Antibody replacements against a Pseudomonas EAL domain-containing protein

The target is an EAL domain-containing protein from Pseudomonas, or possibly one domain of it, and the binder is an antibody Fv.

Target sequence: MSRDGKDTVYCNIQMPLPQGRELLQLVAELRESGKHFALDSVLNEMQHELISSIEFVEEQLSGVGG

Starting design: VH: QVQLVQSGAEVKKPGSSVKVSCKASGGSINNLLISWVRQAPGQGLEWMGGIMPLLDIANYAQKFQGRVTITADESTSTAYMELSSLRSEDTAVYYCARQEFILLSEKGGYGFVLDIWGQGTTVTVSS VL: QSALTQPASVSASPGQSITISCTGTSSDVGLLSSISWYQQHPGKAPKLLIFDVTKRPSGVSHRFSGSKSGNTASLTISGLQAEDEADYYCSSGPTSKKFVFGTGTKVTVL

Structure prediction before any mutation:
Amino acid sequence: MSRDGKDTVYCNIQMPLPQGRELLQLVAELRESGKHFALDSVLNEMQHELISSIEFVEEQLSGVGG
Amino acid sequence: QVQLVQSGAEVKKPGSSVKVSCKASGGSINNLLISWVRQAPGQGLEWMGGIMPLLDIANYAQKFQGRVTITADESTSTAYMELSSLRSEDTAVYYCARQEFILLSEKGGYGFVLDIWGQGTTVTVSS
Amino acid sequence: QSALTQPASVSASPGQSITISCTGTSSDVGLLSSISWYQQHPGKAPKLLIFDVTKRPSGVSHRFSGSKSGNTASLTISGLQAEDEADYYCSSGPTSKKFVFGTGTKVTVL
């Protein structure tokens, strides 16, 4: 859950499933590299959010396709 | 290095509930995904469910839906599994484990493994 | 509840090789894409042995190898030793919401 504070940046973006999976891979690789320590809490949150959203979409598509 | 330490053994009566704790050290629990797995005497491993503490999202195996509640407390770095309406067949060792994200060799593929395990908590349900 | 089937037991003499199969059902598409294997000695927690079908975590002997063909993943233990006597489980965690263990295989060293 994002904060609603004066120093908080909101980024509400949408993307197709294939791009979401690519972004998840990129975020995971960035975290594994250890080169972005100052961003790691944000990257961690992005990783968790991407996992949750991708899996929701994939579950819906699987159920619709029946 | 992350370690998971579980609460001690429990003896419970049928119809009661048990709540097993799993404390993470060496990192915040919000950086982890935690699974719960049980093993009845002489039986195999059975996934019960898990939690993504950062998002407060818990998921349950269908067999346990409605009887199990998995929660986490960031302030104590502890995950919990509560099983209600206990029966004798719930007698088992209960494990927590870190559910680690892995990138598969197949491009775009990912999955999860249980790479760090707690020591297990024996729960005995008897009259 | 398990969509992954293993033989109940396998035995062999020291120095021999054994192979443990793990067969998925067609109803759980993608289970075999993220197969892992766990070793469990009596009274102990399981230990991750193989992930991503073939990869070994640091500290796991090269005597353990994994493979996959069709709807079956396999764990091979070469040069069988007494300490390999344990229970072995295949497993699949293809999403954060879905995690399955195989039925388990008891390995006995004769």

The site is a helical surface running from target Arg21 to Glu32 and from Asn44 to Glu59, with hydrophobic Leu24, Ala28 and Ile51 among many polar and acidic residues. Numbering is sequential along each chain, with no antibody scheme applied. All structures and binding outcomes here are computational estimates, and none has been measured. Each mutant is made from, and compared with, the working design, meaning the best so far.

Q: What happens when heavy-chain Gly108 goes to Asp, light-chain Thr95 to Tyr and light-chain Ser96 to Gly?

A: The mutant is expected to be a much weaker binder and is set aside. In the starting design, the Gly108 backbone hydrogen-bonds to target Arg21, while Thr95 rests against target Glu55 and Ser96 hydrogen-bonds to it. The mutant cannot be placed reliably. Losing the serine hydroxyl or crowding either loop could be responsible.

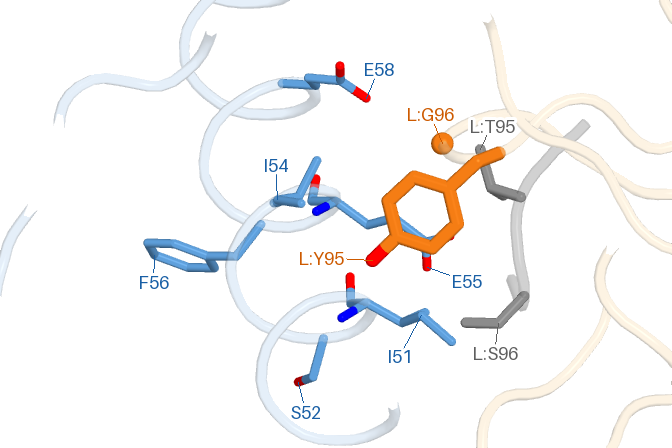
Light-chain Thr95 to Tyr and Ser96 to Gly, laid onto the earlier pose near target Ile51, Glu55 and Glu58, with old side chains gray, new ones orange and target residues blue. In every panel, a dashed line is a polar contact in that particular model; only those that persist from model to model count as bonds in the text.

Q: How does the design fare with heavy-chain Leu32 to Gly and Tyr110 to Trp?

A: It outperforms in silico and becomes the working design. In CDR-H3, Trp110 keeps the tyrosine's contacts with target Arg21 and Leu24 but gives up its hydrogen bond to Glu55. The broader ring may cover these side chains better. In CDR-H1, position 32 only grazes target His48 either way, though heavy-chain Leu33 loosens from His48 and the hydrogen bond to target Asn44 passes from heavy-chain Asn31 to the Asn30 backbone. Either replacement could supply the gain.

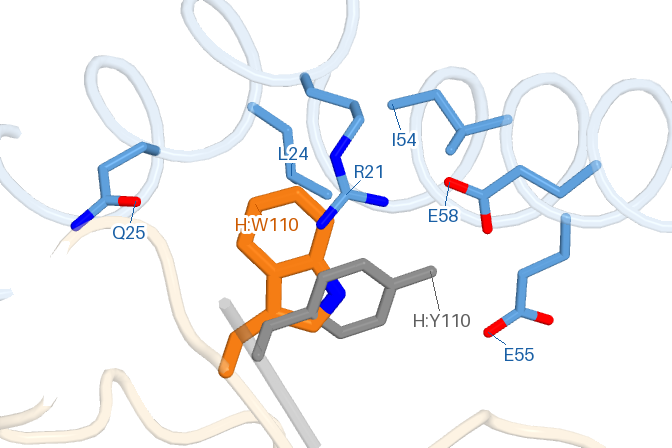
Heavy-chain Tyr110 to Trp beside target Arg21, Leu24 and Glu55.

Q: What follows from heavy-chain Gly108 to Ser and Gly109 to Thr, with light-chain Ser96 to Thr?

A: This mutant underperforms badly in silico and is dropped. The CDR-H3 glycines lie lightly against the target near Gln25, and Ser96 bonds to target Glu55, but no dependable pose emerges after the change. Glycine permits backbone turns that other residues resist, so the loop's shape may have suffered.

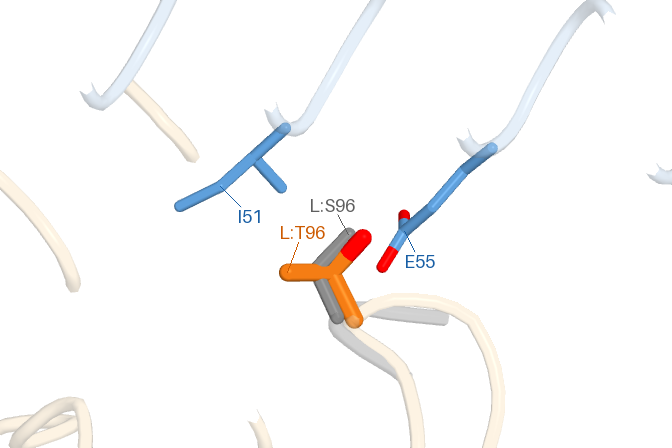
Light-chain Ser96 to Thr, laid onto the earlier pose near target Ile51 and Glu55.

Q: What is the effect of heavy-chain Asn31 to Ser with light-chain Leu32 to Ile?

A: Predicted binding is essentially unchanged, so the working design stays. Asn31 only brushes target Arg31, Asn44 and His48, and serine still brushes the last two. Light-chain position 32, in CDR-L1, has no consistent target contact with either side chain. Mild changes at the rim apparently matter little.

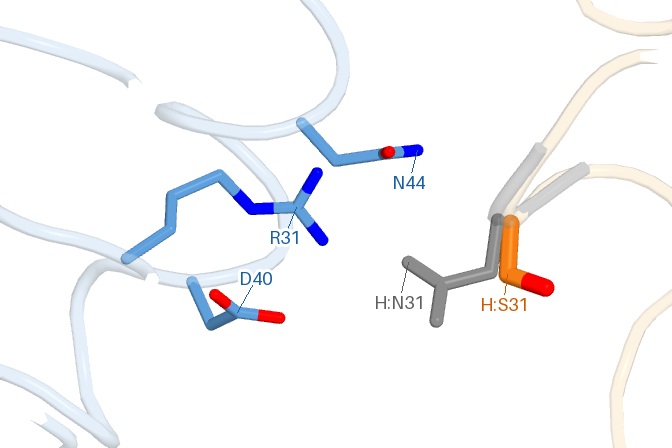
Heavy-chain Asn31 to Ser near target Arg31 and Asn44.

Q: Suppose heavy-chain Asn31 to Ser comes with light-chain Gly30 to Arg and Ser96 to Thr?

A: The result is expected to be a stronger binder, and all three replacements are carried forward. Arg30 forms a salt bridge with target Glu58, where glycine made no lasting contact. In CDR-L3, Thr96 keeps the serine's hydrogen bonding to target Glu55 and, with its extra methyl group, also presses against it, as does light-chain Thr95. Ser31 remains peripheral. The light-chain replacements are the likelier contributors, though neither is tested alone.

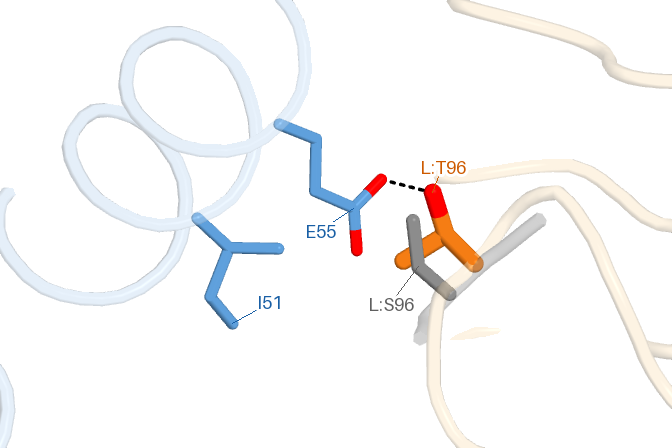
Light-chain Ser96 to Thr beside target Ile51 and Glu55.

Q: What comes of heavy-chain Gly32 to Asn, Leu33 to Arg and Trp110 to Tyr?

A: A far weaker binder is predicted, and the working design stands. The antibody adopts a different pose. Positions 32 and 33 leave target His48, and Arg33 instead pairs with Glu22 and Glu29 and leans on Gln25. Trp110 lay against target Arg21, Leu24, Gln25 and Ile54, whereas Tyr110 meets Ala28 and hydrogen-bonds to Glu32. New salt bridges apparently cannot make up for the original fit.

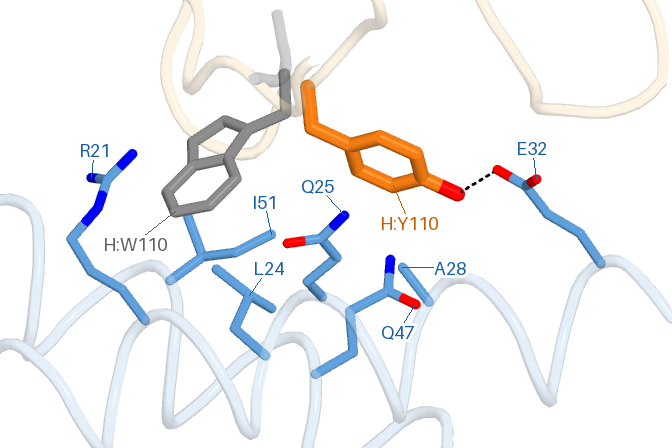
Heavy-chain Trp110 to Tyr, with target Arg21, Leu24, Ala28 and Glu32.

Q: What if heavy-chain Ser31 returns to Asn and heavy-chain Gly109 goes to Thr?

A: The mutant outperforms in silico and takes over as the working design. The contacts do not explain this: Asn31 is still marginal, and Thr109 only skims target Gln25, to which the Gly109 backbone had hydrogen-bonded. Since Thr109 and light-chain Thr96 are now both accommodated, heavy-chain Gly108 to Ser becomes the main suspect in the earlier mutant that combined all three.

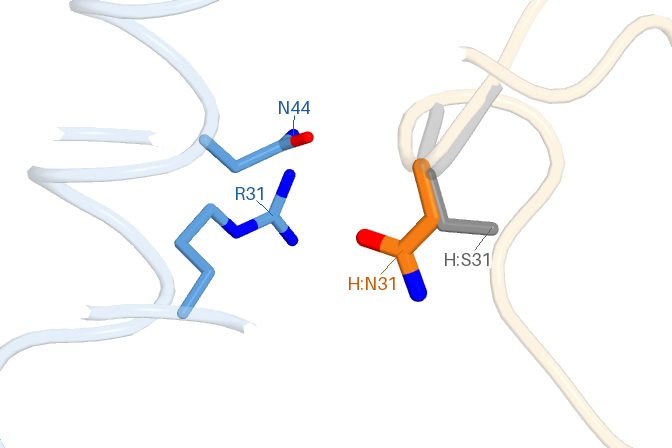
Heavy-chain Ser31 to Asn near target Arg31 and Asn44.

Q: How do heavy-chain Leu33 to Lys, Met52 to Leu and Leu54 to Asn work out?

A: Together they underperform by a wide margin in silico and are not kept. Lys33 loses the leucine's faint contact with target His48. In CDR-H2, Met52 spanned target His48 and Ile51, but the shorter, branched leucine reaches only His48. Asn54 trades packing against target Glu45 and His48 for a hydrogen bond to His48. Reduced nonpolar coverage of this helix is a plausible cause.

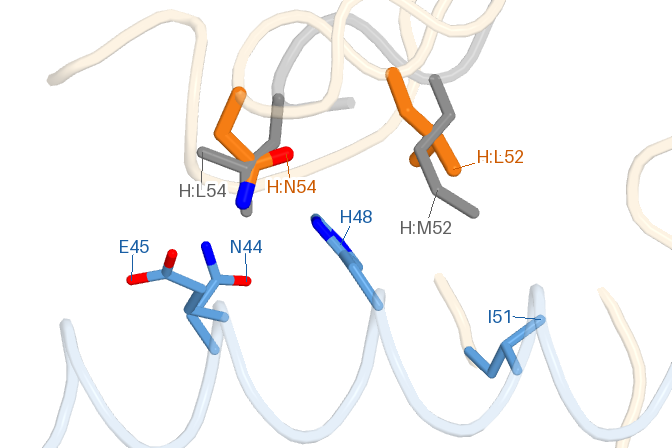
Heavy-chain Leu54 to Asn and Met52 to Leu beside target Glu45, His48 and Ile51.

Q: And heavy-chain Leu54 to Thr with light-chain Thr95 to Asn?

A: The mutant performs about equally in silico, leaving the working design in place. Thr54 loses target Glu45 but both hydrogen-bonds to His48 and sits against it, which may balance the loss. Asn95 rests on target Glu55 as threonine did. Both positions seem to tolerate these small polar residues.

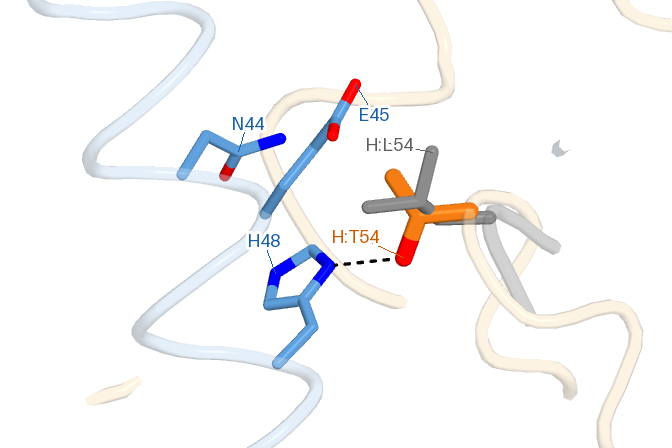
Heavy-chain Leu54 to Thr beside target Glu45 and His48.

Q: What results from heavy-chain Phe101 to Met, with light-chain Thr95 to Gln and Lys97 to Arg?

A: Binding is expected to be much weaker, so none is retained. Phe101, in CDR-H3, had nestled among target Leu24, Ala28, Gln47 and Ile51. In the mutant's altered pose, Met101 meets Arg21 and Leu24, Gln95 leaves target Glu55 for Gln25, and Arg97 pairs with Glu29, where lysine paired with Glu59. Losing a ring that bridges the helices may unseat the antibody, although the light-chain replacements could also contribute.

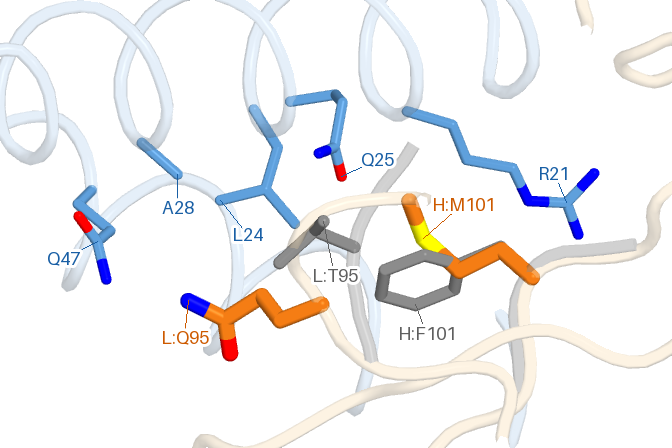
Heavy-chain Phe101 to Met and light-chain Thr95 to Gln, with the old binder laid onto the new pose near target Arg21, Leu24 and Gln25.

Q: What about heavy-chain Phe101 to Met paired with heavy-chain Phe112 to His?

A: The pair heavily underperforms in silico and is discarded. Met101 keeps target Leu24, Gln47 and Ile51 but misses Ala28. Phe112 lay against Ile51, while the smaller, more polar histidine merely grazes target Glu55. The hydrophobic patch probably needs fuller cover than these side chains provide.

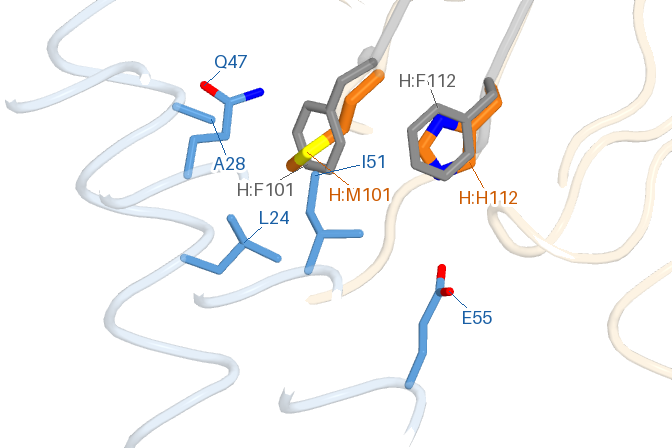
Heavy-chain Phe101 to Met and Phe112 to His around target Leu24, Ala28, Ile51 and Glu55.

Q: Where do heavy-chain Leu54 to Phe and Phe101 to Tyr, plus light-chain Thr96 to Lys, leave the design?

A: It is expected to be a far weaker binder, and the working design is unchanged. No trustworthy pose shows the new contacts. Each replacement enlarges a residue already touching the target: Leu54 at Glu45 and His48, Phe101 at the hydrophobic patch, and Thr96 at Glu55. Crowding is possible, even though lysine's charge would seem to suit a glutamate.

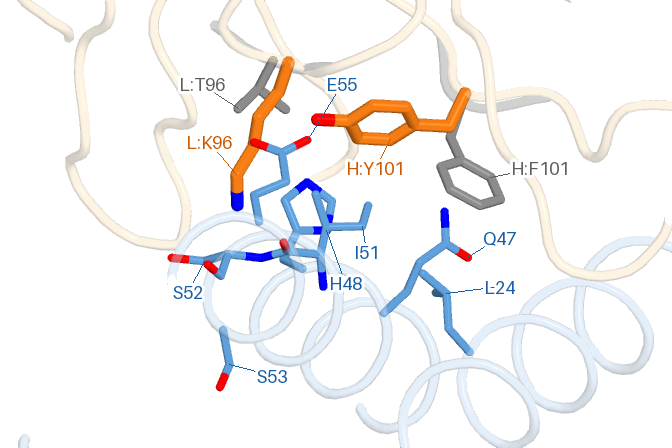
Heavy-chain Phe101 to Tyr and light-chain Thr96 to Lys, laid onto the earlier pose near target Leu24, Ile51 and Glu55.

Q: How does the design respond to heavy-chain Leu103 to Ser and Phe112 to Tyr?

A: It underperforms in silico, and neither replacement is adopted. Leu103 covered target Gln25, Ala28 and Glu29, whereas serine only hydrogen-bonds to Gln25. Tyr112 hardly reaches target Ile51. Heavy-chain Phe101 also slips off Gln47 and Ile51, and light-chain Thr95 off Glu55. Heavy-chain Leu54 gains contact with target Asn44 and Thr109 gains a backbone bond to Gln25, but the lost packing seems to count for more.

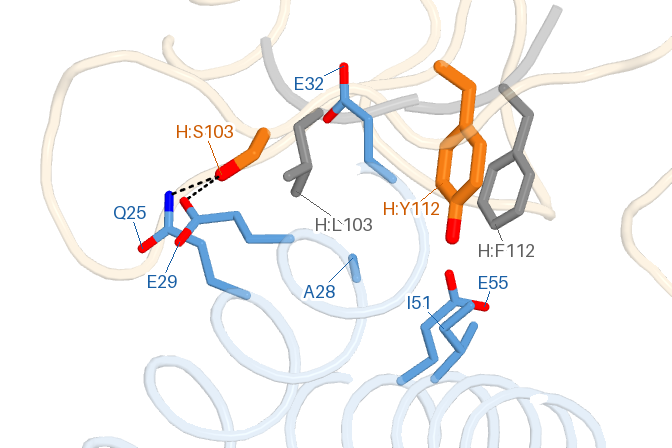
Heavy-chain Leu103 to Ser and Phe112 to Tyr near target Gln25, Ala28, Glu29 and Ile51.

Q: What do heavy-chain Met52 to Tyr and Phe101 to Glu do?

A: They yield a much weaker predicted binder and are left behind. Both original residues touch target Ile51, and the mutant has no credible placement. Glutamate would bring a charge to a hydrophobic patch flanked by acidic residues, and tyrosine may be too bulky beside target His48.

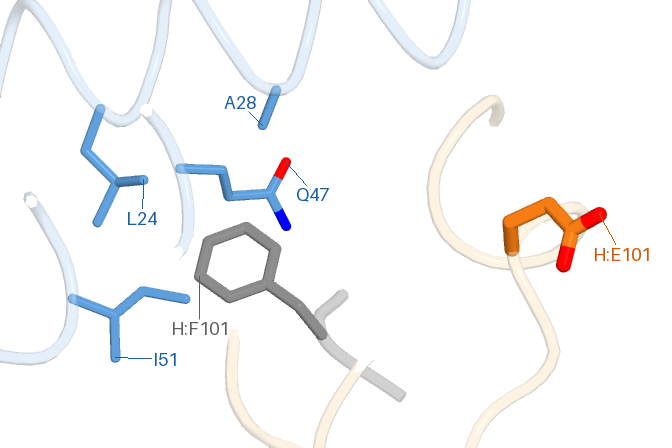
Heavy-chain Phe101 to Glu, laid onto the earlier pose near target Leu24, Ala28, Gln47 and Ile51.

Q: What is the outcome of heavy-chain Leu33 to Phe and Leu103 to Phe, with light-chain Thr96 to Pro?

A: In silico the mutant underperforms severely, so the working design holds. Its pose is too uncertain to interpret. Proline lacks the hydroxyl and backbone NH that Thr96 can offer target Glu55. The larger rings might also fit poorly where Leu33 skirts target His48 and Leu103 covers Gln25, Ala28 and Glu29.

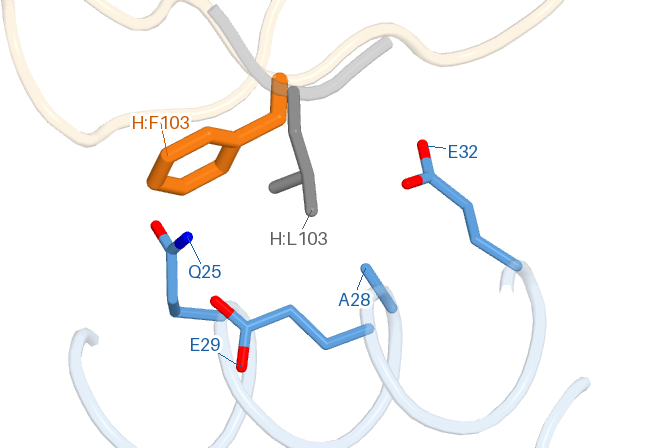
Heavy-chain Leu103 to Phe, laid onto the earlier pose near target Gln25, Ala28 and Glu29.

The best design overall carries heavy-chain Leu32 to Gly, Gly109 to Thr and Tyr110 to Trp, with light-chain Gly30 to Arg and Ser96 to Thr. It is expected to be a much stronger binder than the start, and its interface is modelled with confidence.

Final design: VH: QVQLVQSGAEVKKPGSSVKVSCKASGGSINNGLISWVRQAPGQGLEWMGGIMPLLDIANYAQKFQGRVTITADESTSTAYMELSSLRSEDTAVYYCARQEFILLSEKGTWGFVLDIWGQGTTVTVSS VL: QSALTQPASVSASPGQSITISCTGTSSDVRLLSSISWYQQHPGKAPKLLIFDVTKRPSGVSHRFSGSKSGNTASLTISGLQAEDEADYYCSSGPTTKKFVFGTGTKVTVL

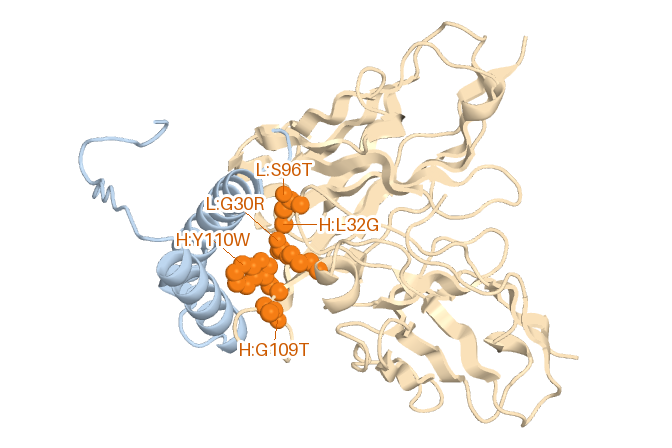
The whole final complex, with the target pale blue, the binder pale orange and side chains that differ from the start as orange spheres.

The predictions favor nonpolar cover across both target helices. Heavy-chain Phe101 and Phe112 meet at target Ile51, with Phe101 extending to Leu24, Ala28 and Gln47. Heavy-chain Trp110 covers Arg21 and Leu24, and Leu103 covers Gln25, Ala28 and Glu29. Heavy-chain Met52, Leu54 and Leu55 surround target His48, although threonine appears acceptable at 54.

At the edges, they favor compact hydrogen-bonding residues and well-placed positive charge: light-chain Thr96 at target Glu55, light-chain Lys97 at Glu59, and the backbones of heavy-chain Gly108 at Arg21 and Gln25 and heavy-chain Asn30 at Asn44. Light-chain Arg30 is retained, but its salt bridge to Glu58 is not among the final contacts.

Because replacements always came in groups, the cautions are inferences. The predictions argue against replacing heavy-chain Gly108 or either phenylalanine, putting charge or bulk at heavy-chain 33, removing the hydroxyl at light-chain 96, and trading central hydrophobic packing for polar contacts.